# Tuning a nanobody against a FeoC domain protein

The target is the transcriptional regulator HTH-type FeoC domain-containing protein from Pseudomonadota.

Target sequence: MTPSELRDYLKQHHQASLADLAIHFNSDPQAVKAAMHTWIRKGMASETAASSGCAKGCCECKPENITVYRWLS

Starting nanobody, numbered sequentially along the chain: QVQLQESGGGLEQPGGSLRLSCATSGVLSSFNSVGWYRQAPGKQRELVATFDRRGVEVYADFVEGRFTISRDNAKNTVYLQMNGLRPEDTAVYYCHAFHYDRSRREEYNYWGQGTQVTVSS

The predicted pose of the binder on its target:
């Protein structure tokens, strides 16, 4: 997937988790994260960790499940 | 079972170059992505570079244009050309292949055993 494809997806969906993006694009979550840095550096997207609701011992606390991207337009 | 075998690591001086190779037992185009990670002592393994089936390349920010990923589909081999080496590039470099099986909704990650790259002043 390209940075432009990530942009178009986030413009349409407003936000997505790292896991959602990786599944949609059949891509390694770390490659998606690296590609999203293009938009984060430009101030056009934000990256946040959704730490609220991630209790101790939760297996859903994998970085790709708790990392959320938003398009800032 | 997918097997990945790295080669080409070694000792180099700052500013030097190395070319890493990764021979895969599977067809390269059958993976969603293939690429390179590295792990320095006491640090987490981190992405260096990867490409997908369409040949779209993704690099980590620290690469700063110094490394180039490439492939030879006929040989099922992936390469990392490393130029402008720095002491902070010292790490074990791992070949990595990623596959997402949509029918099973399962992610598969395949790792080589690693090749050591050492950059000493």
């Amino acid at each position: 997937m390209t940075p432009s494809e990530l942009r178009d997806y986030l413009k349409q969906h407003h936000q997505a988790s790292l896991a959602d993006l990786a599944i949609h694009f059949n891509s390694d979550p770390q490659a998606v994260k690296a590609a999203m840095h293009t938009w984060i550096r430009k101030g056009m997207a934000s990256e946040t960790a959704a730490s609220s609701g991630c209790a101790k011992g939760c297996c859903e606390c994998k970085p790709e499940n708790i990392t959320v991207y938003r398009w800032l337009s | 079972q997918v097997q990945l075998q790295e080669s080409g690591g070694g000792l180099e001086q700052p500013g030097g170059s190395l070319r890493l190779s990764c021979a895969t037992s599977g067809v390269l185009s059958s993976f969603n992505s293939v690429g390179w990670y590295r792990q320095a002592p006491g640090k987490q393994r981190e992405l260096v570079a990867t490409f997908d089936r369409r040949g779209v390349e993704v690099y980590a920010d620290f690469v700063e244009g110094r490394f180039t990923i490439s492939r030879d589909n006929a040989k099922n081999t992936v390469y990392l050309q490393m130029n402008g080496l720095r002491p902070e590039d010292t790490a074990v470099y791992y070949c990595h292949a990623f596959h997402y099986d949509r029918s099973r909704r399962e992610e598969y990650n395949y790792w080589g055993q690693g090749t050591q790259v050492t950059v000493s002043s």

Every structure and every shift in binding described here comes from computation, not from measurement.

## 1. Mutations in all three CDRs

N32V + Y59D + H96K + F98H is predicted to bind far more weakly than the starting nanobody, which remains the working design. Binder N32 originally hydrogen-bonds to the backbone of target N26, and F98 lies against target S27, D28 and P29. Y59 and H96 only graze the target. Valine has no polar side chain and histidine is less hydrophobic than phenylalanine, so either could loosen the grip, but the variant has no reliable pose to inspect.

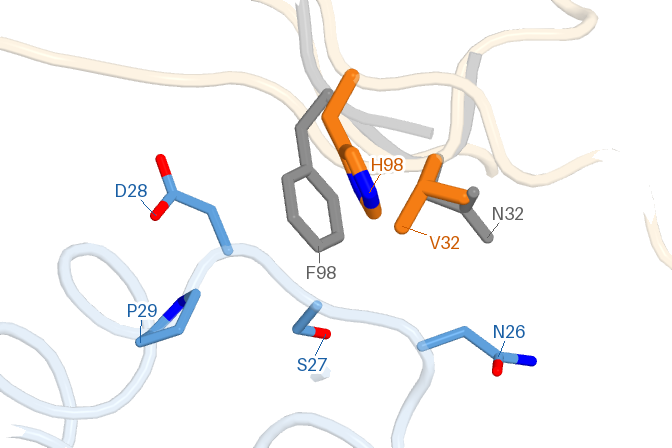
F98H and N32V laid onto the earlier pose near target N26 to P29, with old side chains gray, new ones orange and target residues blue. Here and below, any dashes link polar atoms that lie close in one sampled model; some don't hold up in repeat predictions, and the text doesn't count them.

## 2. CDR1 and CDR2

L28I + V56I + E57P + V58I comes out far behind in the prediction, with no convincing placement, and is dropped. In CDR2, V56 rests against target T2, and V58 against the helical A31 and A34. Larger isoleucines might crowd those spots. L28 and E57 have no lasting contacts, though a proline at 57 could distort the neighboring backbone.

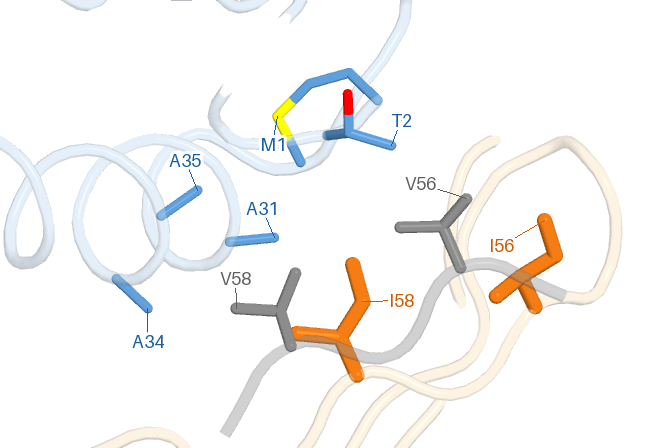
V58I and V56I beside target M1, T2, A31 and A34.

## 3. CDR2 and position 98

With D52N + V56M + V58I + F98Y, the result is a large predicted loss, and the working design stands. Binder D52 hydrogen-bonds to the backbone of target M1, and asparagine removes the charge from that bond. The other mutations enlarge side chains already touching the target. The variant's pose is too uncertain to single out a cause.

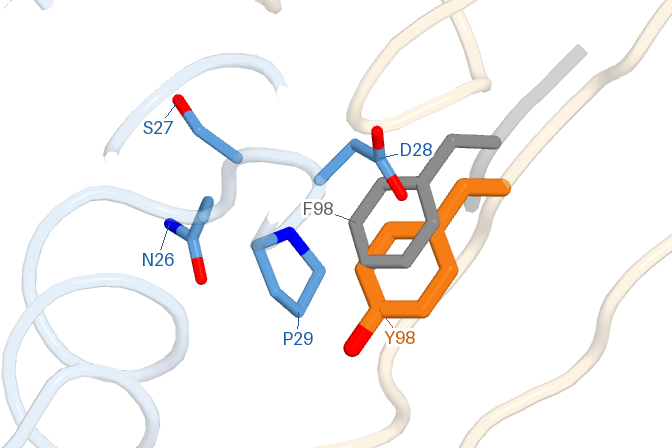
F98Y next to target N26, S27, D28 and P29.

## 4. Three polar positions and an aromatic one

N32D + R54L + F98L + R102Y is predicted to bind much more weakly and is discarded. Leucine cannot keep binder R54's salt bridge with target E5, and tyrosine replaces an arginine that hydrogen-bonds to target N26 and the backbone of I23 and H24. Position 98 also loses its ring, while 32 gains a negative charge near a loop containing target D28. No trustworthy complex emerges to separate these effects.

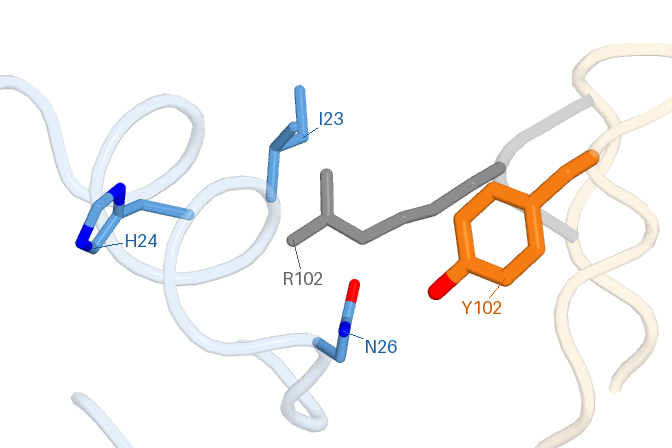
R102Y laid onto the earlier pose, with target I23, H24 and N26.

## 5. Two hydrophobic positions

V58I + F98L also falls far behind in the prediction, so the starting sequence is kept. Both swaps preserve hydrophobic character, yet the binder no longer docks in a dependable way. Shape may matter more here: isoleucine adds bulk against target A31 and A34, and leucine offers no flat face to target S27 through P29.

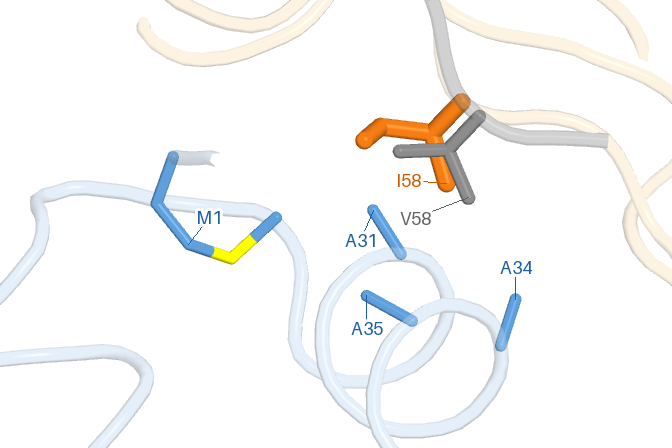
V58I near target M1, A31, A34 and A35.

## 6. CDR2 and the base of CDR3

T50D + R54N + V56Y + H96Y brings a large predicted loss and is set aside. It puts a charge where binder T50 meets the methyl group of target A31, removes the salt bridge to target E5, and places a big ring where V56 meets target T2. H96, only lightly touching target D28, grows too. With the pose unresolved, all remain suspects.

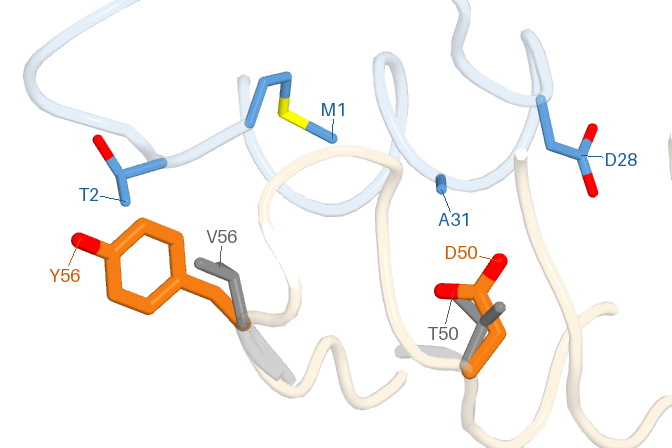
T50D and V56Y laid onto the earlier pose, with target M1, T2, D28 and A31.

## 7. CDR1 and the middle of CDR3

S30G + H99Y + Y100Q + R102I is predicted to bind more tightly and becomes the working design. Binder Y100 had leaned on target I23, whereas glutamine brushes A22, I23, N26 and S27. I102 gives up the arginine's hydrogen bonds and just reaches target N26. Positions 30 and 99 make no consistent contact before or after.

Elsewhere, binder N32 stops nestling against target N26, although its hydrogen bond survives, and T50 loses its packing with target A31. These thinner contacts do not explain the gain, and no single mutation can be credited.

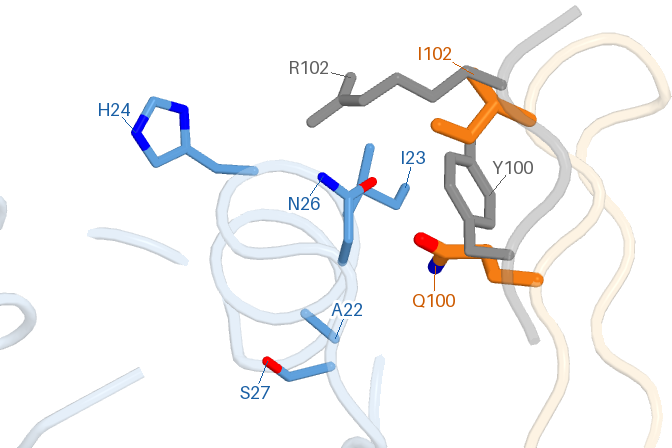
Y100Q and R102I beside target A22, I23, H24, N26 and S27.

## 8. Position 59 and CDR3

Y59Q + F98Y + Q100Y + I102L comes out behind the working design in the prediction and is not kept. Little changes at the interface: Y98 covers the same target residues as phenylalanine, and positions 59 and 102 still skim target A34 and N26. The restored Y100 returns to target I23. Glutamine may suit that partly polar patch better, but this variant does not isolate it.

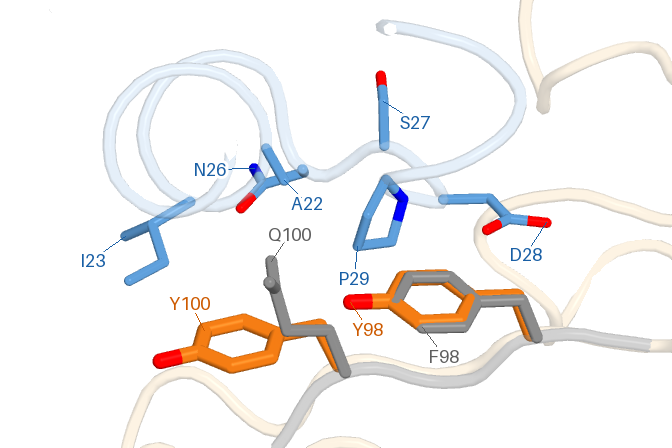
F98Y and Q100Y with target A22, I23 and N26 to P29.

## 9. Positions 32 and 98

For N32I + F98H, predicted binding is far weaker, and variant 7 remains the working design. Isoleucine has no side-chain group to bond with the backbone of target N26, and histidine puts a smaller, more polar ring against S27 to P29. As in variant 1, altering both contacts with this stretch leaves no credible pose.

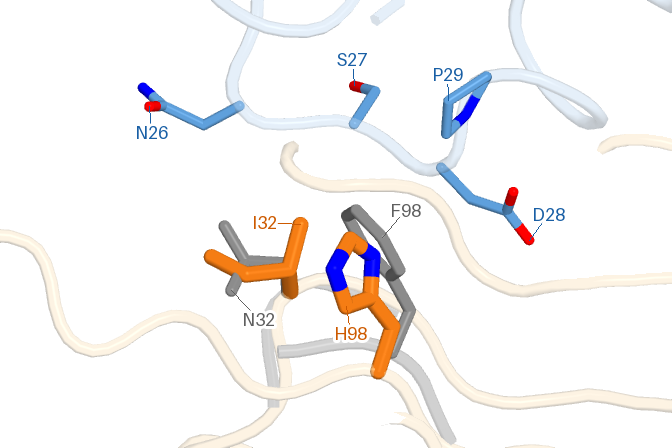
F98H and N32I laid onto the earlier pose along target N26 to P29.

## 10. Three CDR2 positions and position 98

D52W + V58T + Y59V + F98V lands far behind in the prediction and is rejected. Bulky tryptophan replaces the aspartate bonded to target M1, threonine brings a hydroxyl to the target's nonpolar A31 and A34, and both aromatic residues shrink to valine. The model cannot place this binder with confidence, so the individual costs are unknown.

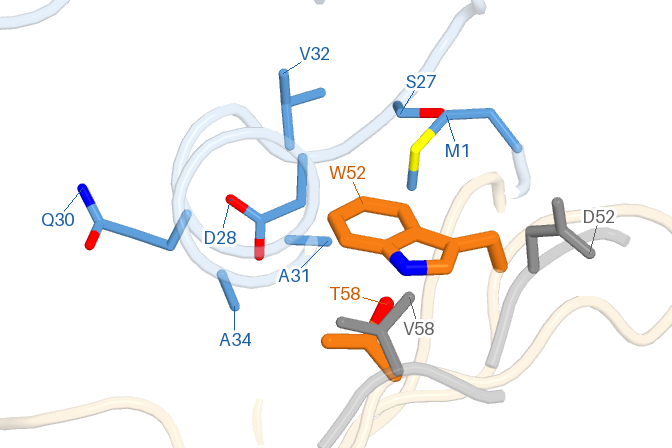
V58T and D52W laid onto the earlier pose, near target M1, D28, Q30, A31 and A34.

## 11. Hydrophobic side chains across the CDRs

N32V + D52L + V58W + I102V is a predicted loss and is not carried forward. The nanobody docks differently. W58 hydrogen-bonds to target T48 and lies against A50, V68 and R70, while L52 grazes target N65 and V68. V32 lightly touches target D20, and V102 meets target I23. Losing the bonds to N26 and M1 while adding bulk at 58 may disfavor the original arrangement, and the new contacts apparently do not compensate.

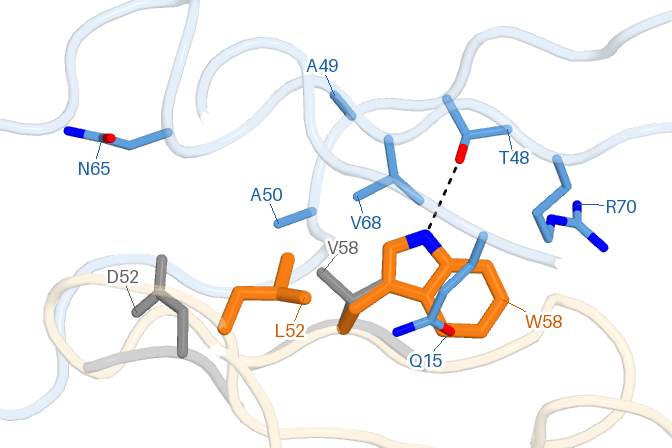
V58W and D52L, with the old binder laid onto the new pose near target T48, A50, N65, V68 and R70.

## 12. Position 98 alone

F98P is predicted to bind far more weakly, leaving the working design unchanged. This single mutation is enough to leave the pose undefined. Proline removes the ring that covers target S27, D28 and P29 and also constrains the CDR3 backbone, and either effect could be responsible.

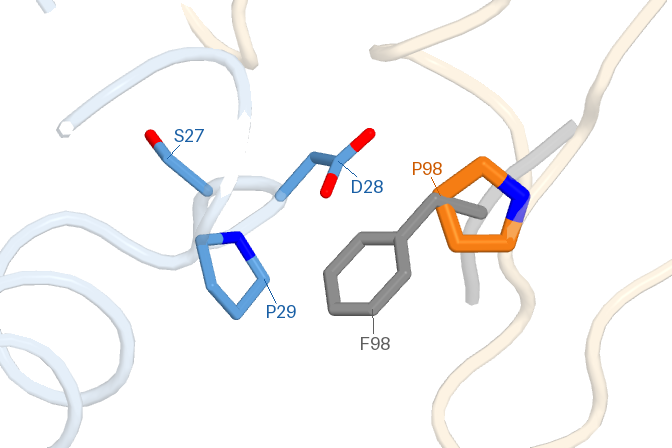
F98P laid onto the earlier pose beside target S27, D28 and P29.

## 13. Position 33 alone

S33H produces a large predicted loss and is dropped. The binder's serine makes only glancing contact with target D28, yet replacing it leaves no reliable complex. A light contact need not mean spare room: the space beside D28 is probably too tight for a histidine ring.

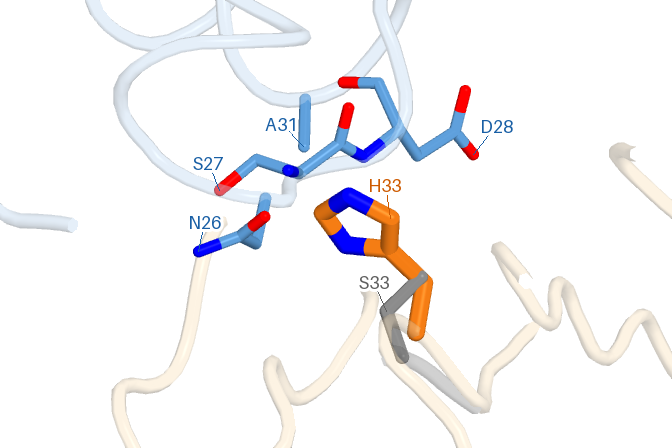
S33H laid onto the earlier pose, with target N26, S27, D28 and A31.

## 14. Position 54 and CDR3

R54K + F98H + Q100I + E107H comes out far behind in the prediction, so variant 7 stays in place. Lysine keeps the positive charge, but the salt bridge to target E5 fades to a faint touch. H98 packs only against target D28, and binder V58 loses target A34.

There are new contacts too. I100 sits against target I23, binder R105 pairs with target D20, and H107 meets target P29, replacing a glutamate that lay close to the like-charged target E64. These seem not to offset the weakened contacts.

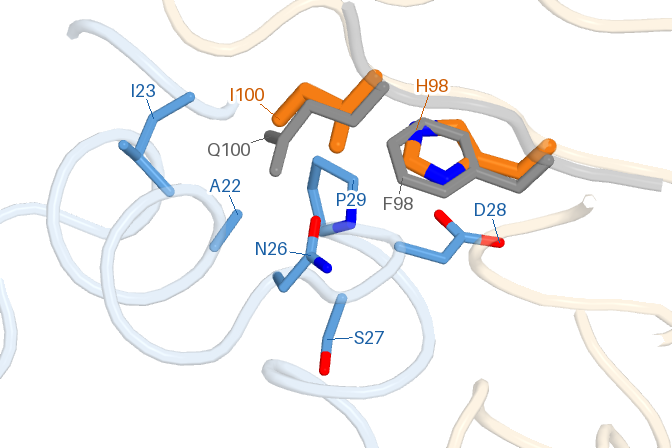
F98H and Q100I near target A22, I23 and N26 to P29.

## 15. Two CDR3 positions

F98Y + E106R comes out ahead in the prediction and is the new working design. Tyrosine keeps an aromatic face against target S27, D28 and P29, and binder Q100 gains a hydrogen bond to the backbone of target A22. Position 106 has no persistent contact with either side chain, though reversing its charge could act at a distance. F98Y also appears in variants 3 and 8, both predicted losses, so the credit belongs to the pair.

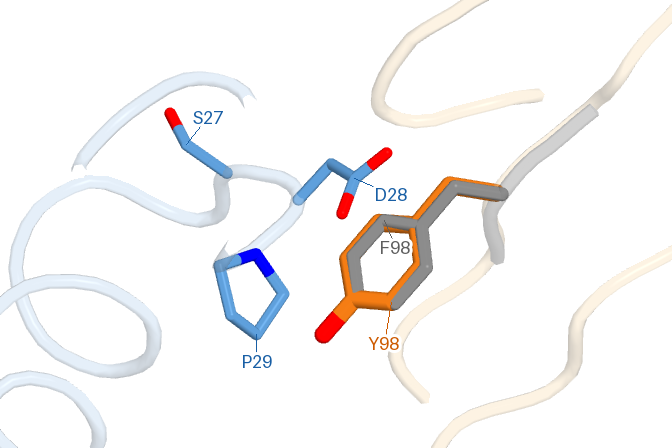
F98Y against target S27, D28 and P29.

## 16. Position 32 alone

N32S is predicted to bind more tightly still and joins the working design. Asparagine in the previous design both hydrogen-bonds to the backbone of target N26 and rests against that residue. Serine also bonds to and rests against N26, and neighboring binder S33 gains a hydrogen bond to the backbone of target D28. A smaller polar side chain plausibly lets CDR1 settle more snugly onto the target loop.

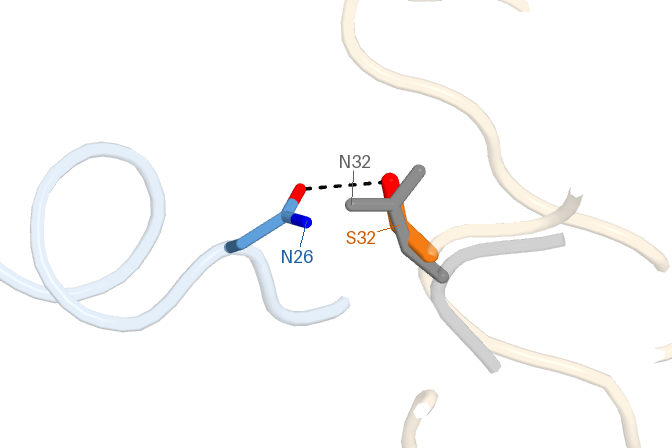
N32S beside target N26.

## 17. Position 33 again

With S33P, predicted binding drops sharply, and variant 16 is retained. Proline has neither a hydroxyl nor a backbone NH, so it cannot donate the hydrogen bond to target D28, and it may bend CDR1. No dependable pose remains. Together with S33H, this suggests that the position needs to be small and polar.

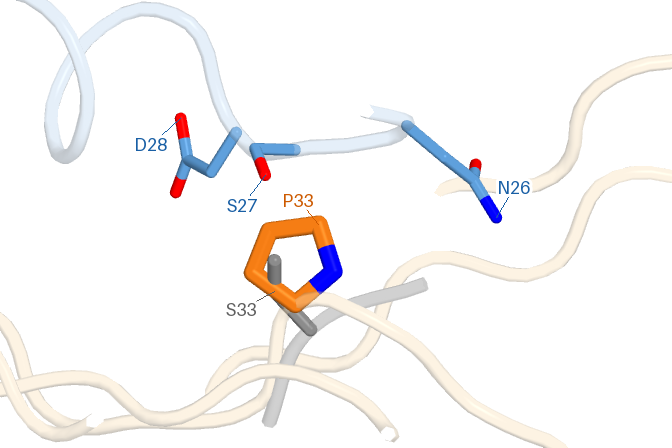
S33P laid onto the earlier pose near target N26, S27 and D28.

## 18. Positions 52 and 98

D52S + Y98F is a large predicted loss, with no settled pose, and is not adopted. Serine is shorter than aspartate and uncharged, so it may miss the backbone of target M1. Phenylalanine covers target S27 to P29 well in earlier designs, which makes D52S the likelier cause, although it is not tested alone.

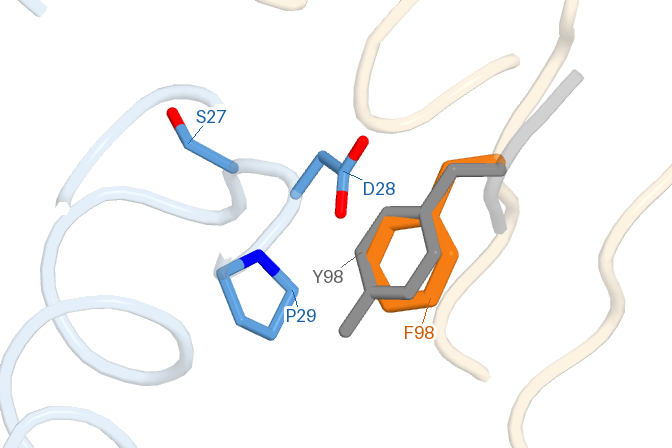
Y98F beside target S27, D28 and P29.

## What this target wants

The best design is variant 16, which carries S30G + N32S + F98Y + H99Y + Y100Q + R102I + E106R. It is predicted to bind far more tightly than the start, with a confidently modelled interface.

Final sequence: QVQLQESGGGLEQPGGSLRLSCATSGVLSGFSSVGWYRQAPGKQRELVATFDRRGVEVYADFVEGRFTISRDNAKNTVYLQMNGLRPEDTAVYYCHAYYQDISRRREYNYWGQGTQVTVSS

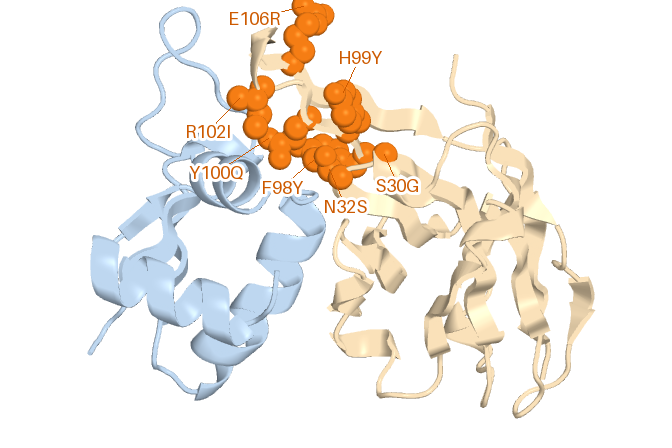
The final complex, with the target pale blue, the binder pale orange and side chains that differ from the start as orange spheres.

The predictions favor a close fit around the target's N26 to D28 loop and the adjoining helix. That means serines at binder positions 32 and 33 to hydrogen-bond with N26 and D28, and tyrosine or phenylalanine at 98 to cover S27 through P29. Glutamine at 100 adds bonds to target A22 and N26 in the final model.

In CDR2, they favor keeping D52 for the backbone of target M1, R54 for target E5, and compact valines at 56 and 58 against target T2 and A31. These positions were changed only in combinations, so that advice is less certain. The framework contacts were never varied: binder Y37 meets target D28 and Q30, L47 meets Q30 and A31, and D61 bonds to H37 and R41.

The changes to avoid, going by the predictions, are proline at 33 or 98 and a bulky ring at 33. Hydrophobic residues at 32, extra bulk at 56 or 58, replacements for D52 or R54, and histidine or aliphatic side chains at 98 appear only in variants predicted to bind more weakly.